The binder covered a largely nonpolar surface on a lipoyl-binding domain-containing protein from Ferroplasmaceae, made up of a short helical stretch, two strands with the turn between them, and a neighbouring loop. All structures and outcomes described here were predictions, with no affinity measurements behind them.

Target sequence: MPSIWNFEELGKAVVTQWYVKEGDSVKEGDPVCQIMAAKVTVEVPSPVTGTVKKIMAEMNQEISPGDPLMDVE

Starting binder, a 119-residue nanobody: EVQLVESGGGLVQPGGSLTLSCAASGFTFPIYVMAWYRQAPGKKRELVAGINSRGDTDYMDSVKGRFTISRDNAKNSVYLQMNSLRAEDTAVYYCAALDMPSGRFNVYWGQGTLVTVSS

This is the structural model for those sequences.
Amino acid sequence: MPSIWNFEELGKAVVTQWYVKEGDSVKEGDPVCQIMAAKVTVEVPSPVTGTVKKIMAEMNQEISPGDPLMDVE
Amino acid sequence: EVQLVESGGGLVQPGGSLTLSCAASGFTFPIYVMAWYRQAPGKKRELVAGINSRGDTDYMDSVKGRFTISRDNAKNSVYLQMNSLRAEDTAVYYCAALDMPSGRFNVYWGQGTLVTVSS
């Protein structure tokens, strides 16, 4: 893949990997995905305990501020 | 409320040094990424350096070896040590925090601090 970062656009990030899928159970603090932002990577923890209802940000696609990543019930 | 407050900008001669500081407050989750951006007159805002919560860093090519980003997680603060400054580094420098409250990707910006490198 070519560079998936466009640093000319402010606040853009990319989900590089999902660790969970719809229907999975998660606990608060469990890593659910990895993102690349500002040239560094970070693992994103689930903010809550529950079941993954929907994954909204596709792997390898740019996400913008305000974009949802996933819903948990 | 979320706030980022930059300080440390000013007028400096080429070859000089400045340290920028950014204090973050009002965040209820760990700040995943902190970064410095800059915007020169007539140009788009560009990423200068980023640092994640573990302390991993990266830089735009033109500042590598001259600038150092660091953070103090206990104070929710990020710093930019700028050495060997050049006229091309003249810009308003913005602190940014990248966070994901409630499963949404968000970016928060400070008001900016002006750095002028001039003879």

Residues were numbered sequentially along each chain, not by an antibody scheme. In the starting model, the binder's CDR3 lay along target residues 63–69, while CDR1 and CDR2 met target residues 39–45. Framework side chains reached the target's Leu10, Ala38 and Lys39. Each design was built on and compared with the best one so far, called the reference, which was initially the starting binder.

Design 1 carried Gly50→Leu in CDR2, where glycine had only grazed target Ala38 and Val40. The predicted consequence was greatly weakened binding. The variant could not be placed reliably on the target, so its contacts were unknown. Leucine probably needed more room than was available beside the target's turn.

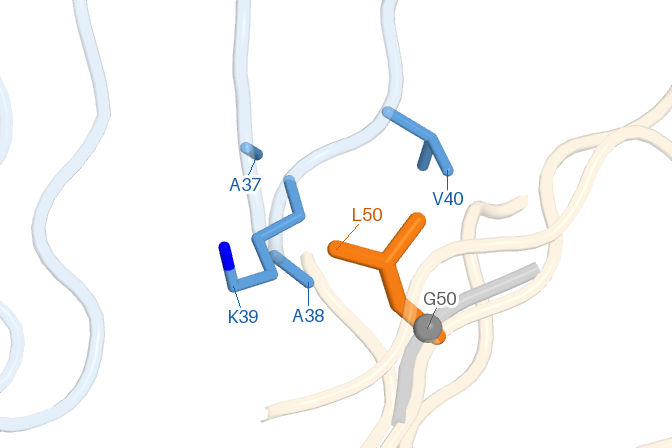
Gly50→Leu, laid onto the earlier design's pose, with the old residue in gray, the new side chain in orange and target Ala37, Ala38, Lys39 and Val40 in blue. In every panel, a dashed line is a polar contact in that particular model; the text counts only contacts that most of the models share.

Design 2 combined Leu98→Phe and Ser102→Asn in CDR3. Leu98 had rested against target Ala37, whereas Ser102 had no lasting partner. Bearing both substitutions, the binder was predicted to bind more strongly, and it became the reference. Phe98 reached target Gly11 and Ala38 as well as Ala37, Asn102 stayed free of steady contacts, and binder Tyr37 left target Leu10. The broad ring plausibly covered these small target residues better, although neither change was tested alone.

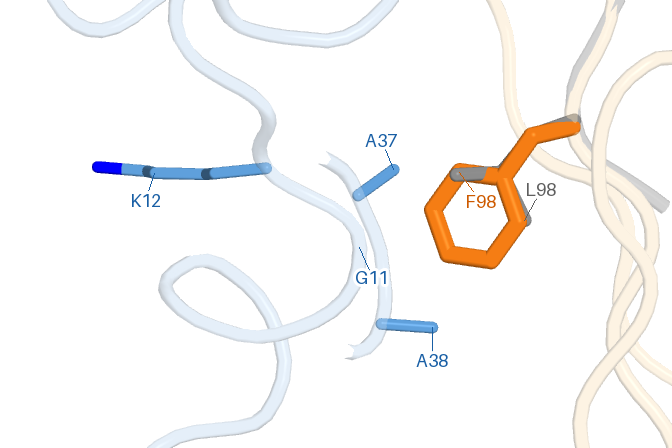
Leu98→Phe beside target Gly11, Lys12, Ala37 and Ala38.

Design 3 introduced Arg104→Tyr in CDR3. The arginine had hydrogen-bonded to the backbone of target Gly66 and lain against Asp67 and Pro68. The expected effect was neither stronger nor weaker binding, and the change was not kept. Tyrosine retained only the Pro68 contact, suggesting that the hydrogen bond was dispensable or that ring packing against proline compensated.

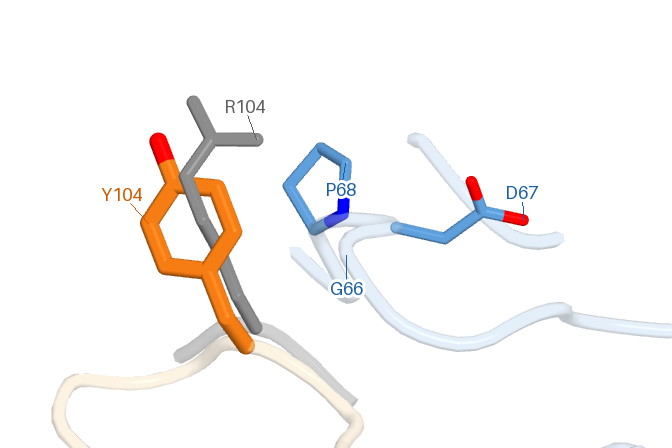
Arg104→Tyr beside target Gly66, Asp67 and Pro68.

In design 4, Asn52→Tyr replaced a CDR2 residue that had touched target Val40 and hydrogen-bonded to the backbone of Thr41. The change sharply weakened predicted binding. No dependable bound arrangement emerged. A short amide can bond to a strand's backbone at close range, and the much longer tyrosine probably lost that bond while crowding the strand.

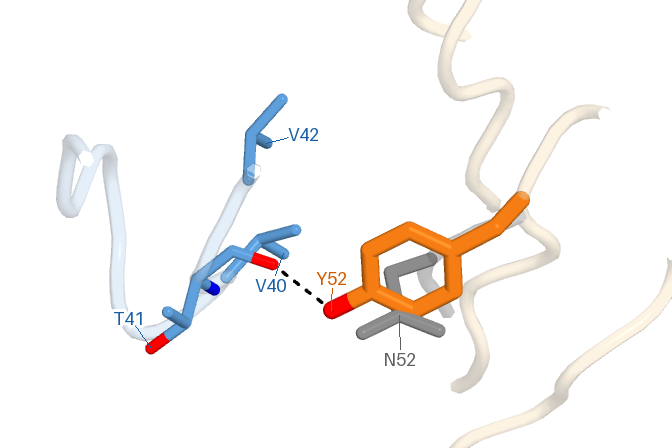
Asn52→Tyr with target Val40, Thr41 and Val42.

Design 5 carried Ile51→Tyr, at a CDR2 position in marginal contact with target Val40. With this substitution, the binder was computed to bind less strongly. Tyrosine made the same marginal contact, so the interface did not explain the loss. This position usually faces into a nanobody's core, where a larger residue might have disturbed the support for CDR2.

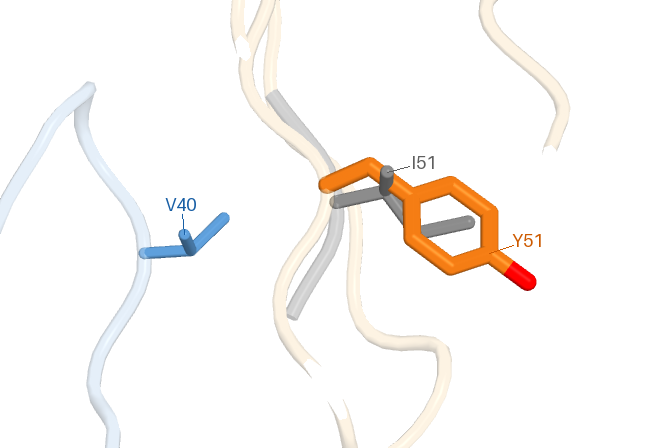
Ile51→Tyr near target Val40.

Design 6 made the change Val107→Tyr in CDR3, where valine had sat against target Gly11 and Pro65. The likely effect, as modelled, was weaker binding. Tyrosine kept both partners and binder Tyr37 regained target Leu10, but binder Phe98 lost target Ala38. The extra bulk may have unsettled the neighbouring packing.

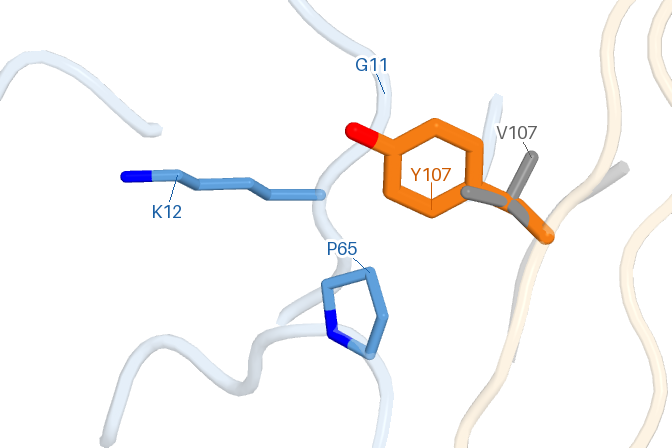
Val107→Tyr beside target Gly11, Lys12 and Pro65.

Design 7 introduced Met100→Val in CDR3. Methionine had contacted a hydrophobic patch formed by target Ile35, Val44 and Leu69. The computed consequence was strengthened binding, and this design became the reference. Valine kept Val44 and Leu69 but not Ile35, while binder Tyr37 met target Leu10. A short, branched side chain may have served the patch with less flexibility to lose on binding.

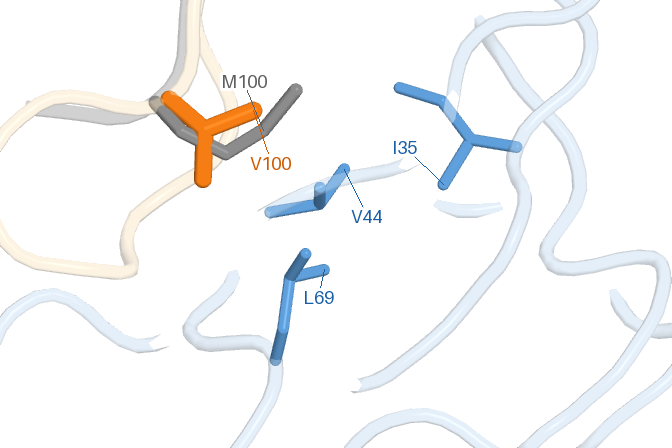
Met100→Val beside target Ile35, Val44 and Leu69.

Design 8 carried Tyr32→Leu in CDR1, where tyrosine had lain on target Val42 and Pro45. Bearing leucine, the binder was predicted to bind more strongly, and it became the reference. Leu32 added target Val44 to those partners, binder Asn52 gained target Val42, and binder Tyr37 lost target Leu10. The smaller aliphatic side chain probably fitted this valine-rich strand more closely.

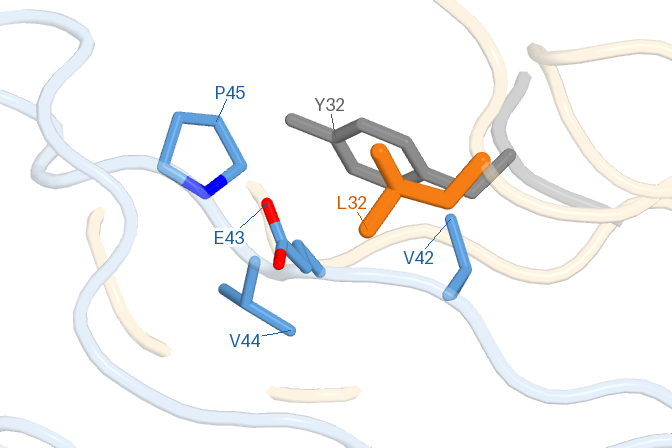
Tyr32→Leu beside target Val42, Glu43, Val44 and Pro45.

Design 9 paired Gly50→Tyr with Val107→His. Glycine had skimmed target Ala38 and Val40, and valine had contacted target Gly11 and Pro65. The expected effect was much weaker binding. The binder shifted, leaving Tyr50 on target Val40 and His107 on target Pro65 alone. Binder Leu47 traded target Ala38 for Val40, and binder Tyr37 touched Ala38 and hydrogen-bonded to its backbone. Binder Asn52 lost both target Val40 and its bond to Thr41. Crowding at position 50 would agree with design 1, but the two changes were not separated.

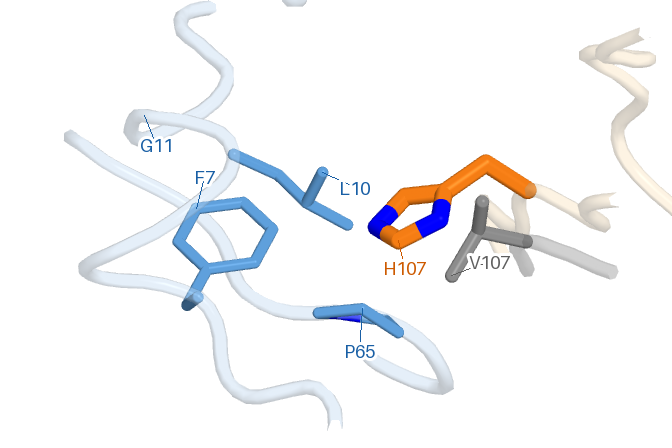
Val107→His with target Phe7, Leu10, Gly11 and Pro65.

Design 10 combined Ser53→Trp, at a CDR2 position just within reach of target Val42, with Val107→Thr, over target Gly11 and Pro65. Together they preserved predicted binding, and neither was kept. Trp53 only brushed target Val42 and Glu43, while Thr107 held valine's contacts and added a hydrogen bond to the Gly11 backbone. Binder Asn52 and Trp109 lost target Val40 and Phe7, respectively, so gains and losses may have cancelled.

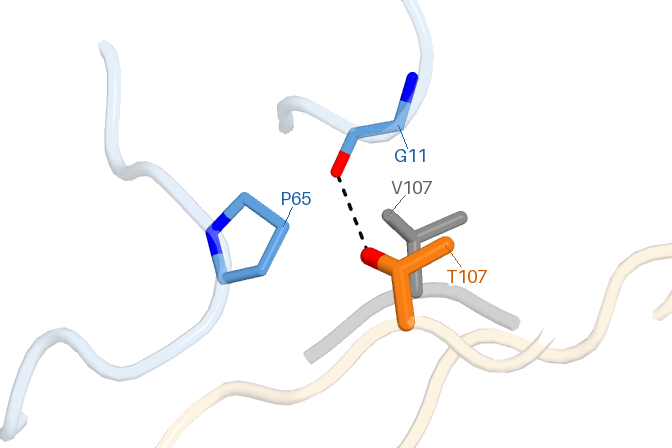
Val107→Thr beside target Gly11 and Pro65.

In design 11, Leu32→Phe replaced the CDR1 residue spanning target Val42, Val44 and Pro45. With phenylalanine, the binder was computed to bind less strongly. The ring reached the same residues, but binder Asn52 lost target Val42, a contact also absent with Tyr32. Reaching Val44 was thus apparently not enough, and either aromatic ring may have held the binder slightly off the strand.

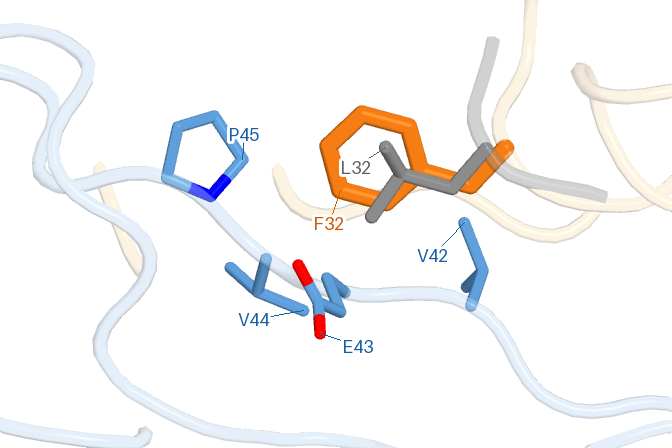
Leu32→Phe beside target Val42, Glu43, Val44 and Pro45.

Design 12 introduced Asn106→Asp in CDR3, where asparagine had only skirted target Pro65 and Gly66. Binding was expected to become neither stronger nor weaker, and the reference stood. Aspartate remained equally peripheral, which probably explained why its charge was tolerated. Binder Tyr37 gained target Leu10, and binder Trp109 lost target Phe7.

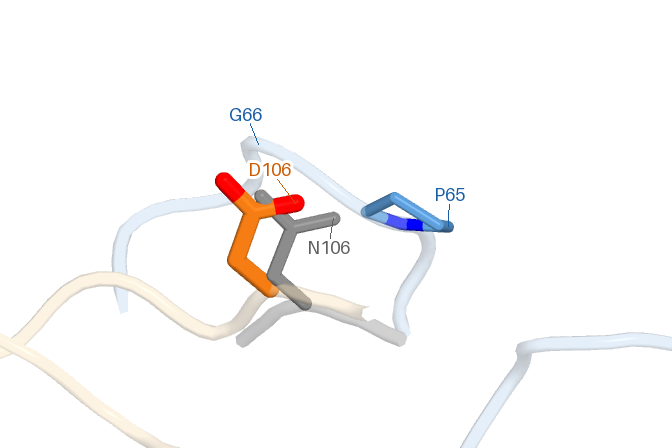
Asn106→Asp near target Pro65 and Gly66.

Design 13 carried Phe105→Leu in CDR3. The ring had nestled among target Gly11, Lys12, Ala13, Ile35, Ile63, Ser64 and Pro65, and the residue's backbone had hydrogen-bonded to those of target Gly66 and Asp67. The predicted consequence was weakened binding. Leucine kept the hydrogen bonds but lost Gly11, Lys12 and Ile35, although binder Arg104 gained target Asp67. The smaller side chain most likely left the pocket underfilled.

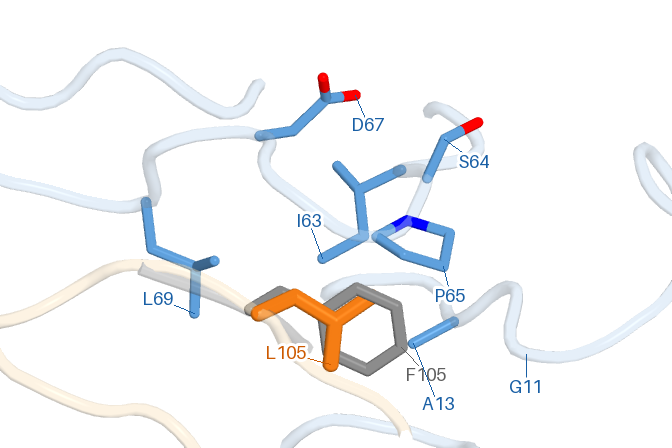
Phe105→Leu among target Gly11, Ala13, Ile63, Ser64, Pro65, Asp67 and Leu69.

Design 14 made the change Asp58→Phe in CDR2, where aspartate had leaned on target Lys39. Bearing this substitution, the binder was modelled to bind with about the same strength, and the reference was retained. Phenylalanine also lay against Lys39, suggesting that the negative charge had contributed little or that packing along the lysine replaced it.

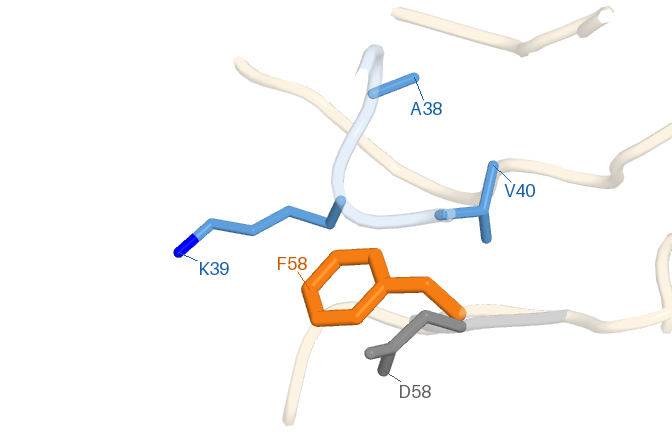
Asp58→Phe beside target Ala38, Lys39 and Val40.

Design 15 introduced Thr57→Leu, at a CDR2 position that had scarcely reached target Val40. The computed effect on binding was negligible, and the change was set aside. Leucine scarcely reached Val40 either, and binder Asn52 lost its contact with that residue. Position 57 probably lay too far out for added hydrophobic surface to help.

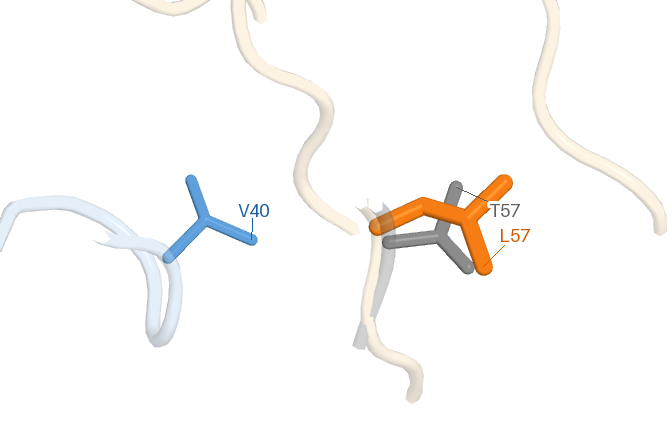
Thr57→Leu near target Val40.

In design 16, Asn106→Gln lengthened the CDR3 side chain at the fringe of target Pro65 and Gly66. The predicted consequence was preserved binding, leaving the reference in place. Glutamine stayed at the fringe, and again binder Tyr37 gained target Leu10 while binder Trp109 lost target Phe7. As with aspartate, the side chain seemed to contribute little.

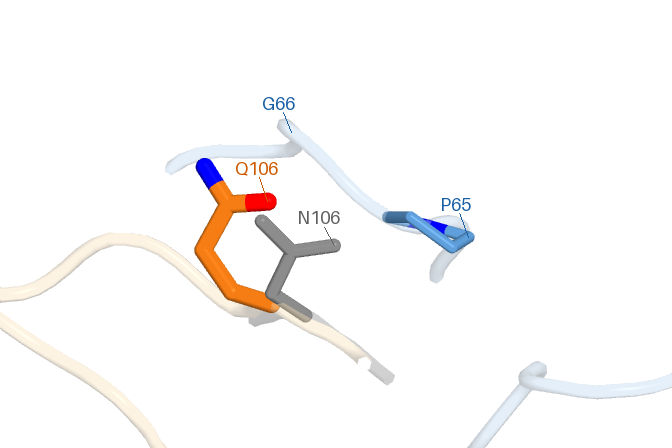
Asn106→Gln near target Pro65 and Gly66.

Design 17 carried Asp58→Asn, neutralising the CDR2 residue that had rested on target Lys39. With asparagine, the binder was expected to bind with essentially unchanged strength, and the change was not kept. The Lys39 contact persisted, binder Tyr37 gained target Leu10, and binder Asn52 lost target Val40. Together with design 14, this suggested that Lys39 did not require an acidic partner.

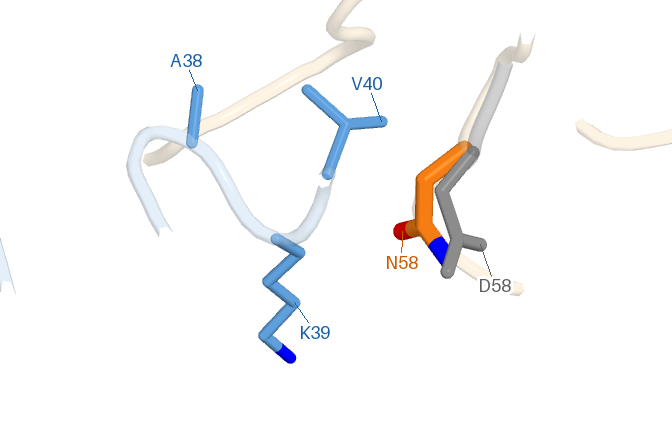
Asp58→Asn beside target Ala38, Lys39 and Val40.

The best design overall was design 8, which carried Tyr32→Leu, Leu98→Phe, Met100→Val and Ser102→Asn. Its predicted binding was far stronger than that of the starting binder, and its interface was modelled with confidence.

Final sequence: EVQLVESGGGLVQPGGSLTLSCAASGFTFPILVMAWYRQAPGKKRELVAGINSRGDTDYMDSVKGRFTISRDNAKNSVYLQMNSLRAEDTAVYYCAAFDVPNGRFNVYWGQGTLVTVSS

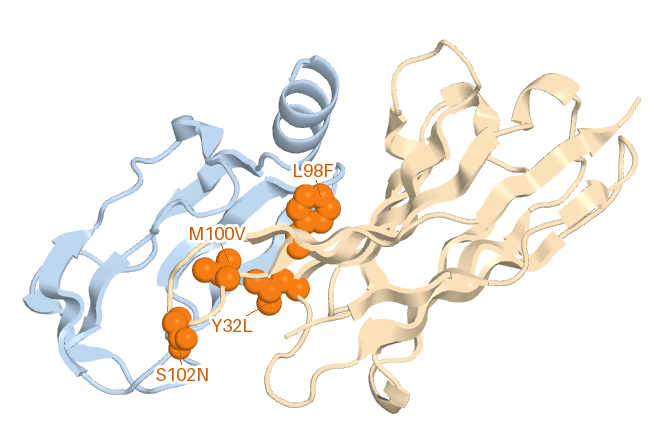
The whole final complex, with the target in pale blue, the binder in pale orange and the side chains that differ from the start as orange spheres.

Overall, the predictions favored nonpolar side chains sized to each part of the target. In the binder's CDR3, this meant an aromatic ring at 105 to fill the pocket, valine at 100 on the hydrophobic patch and a compact residue at 107, with the backbone at 103 and 105 hydrogen-bonded to the target's loop. Phenylalanine at 98 appeared to suit the target's glycine and alanines, though it was only assessed together with Asn102. Along the target's strand, the models favored leucine at binder position 32, a short hydrogen-bonding amide at 52 and glycine at 50, while framework Arg45, Leu47 and Trp109 covered the helix and turn. Binder positions 57, 58, 104 and 106 tolerated the changes tried without benefit. The predictions argued against shrinking Phe105, placing aromatic rings at 32, 51 or 107 and, most strongly, adding bulk at 50 or 52.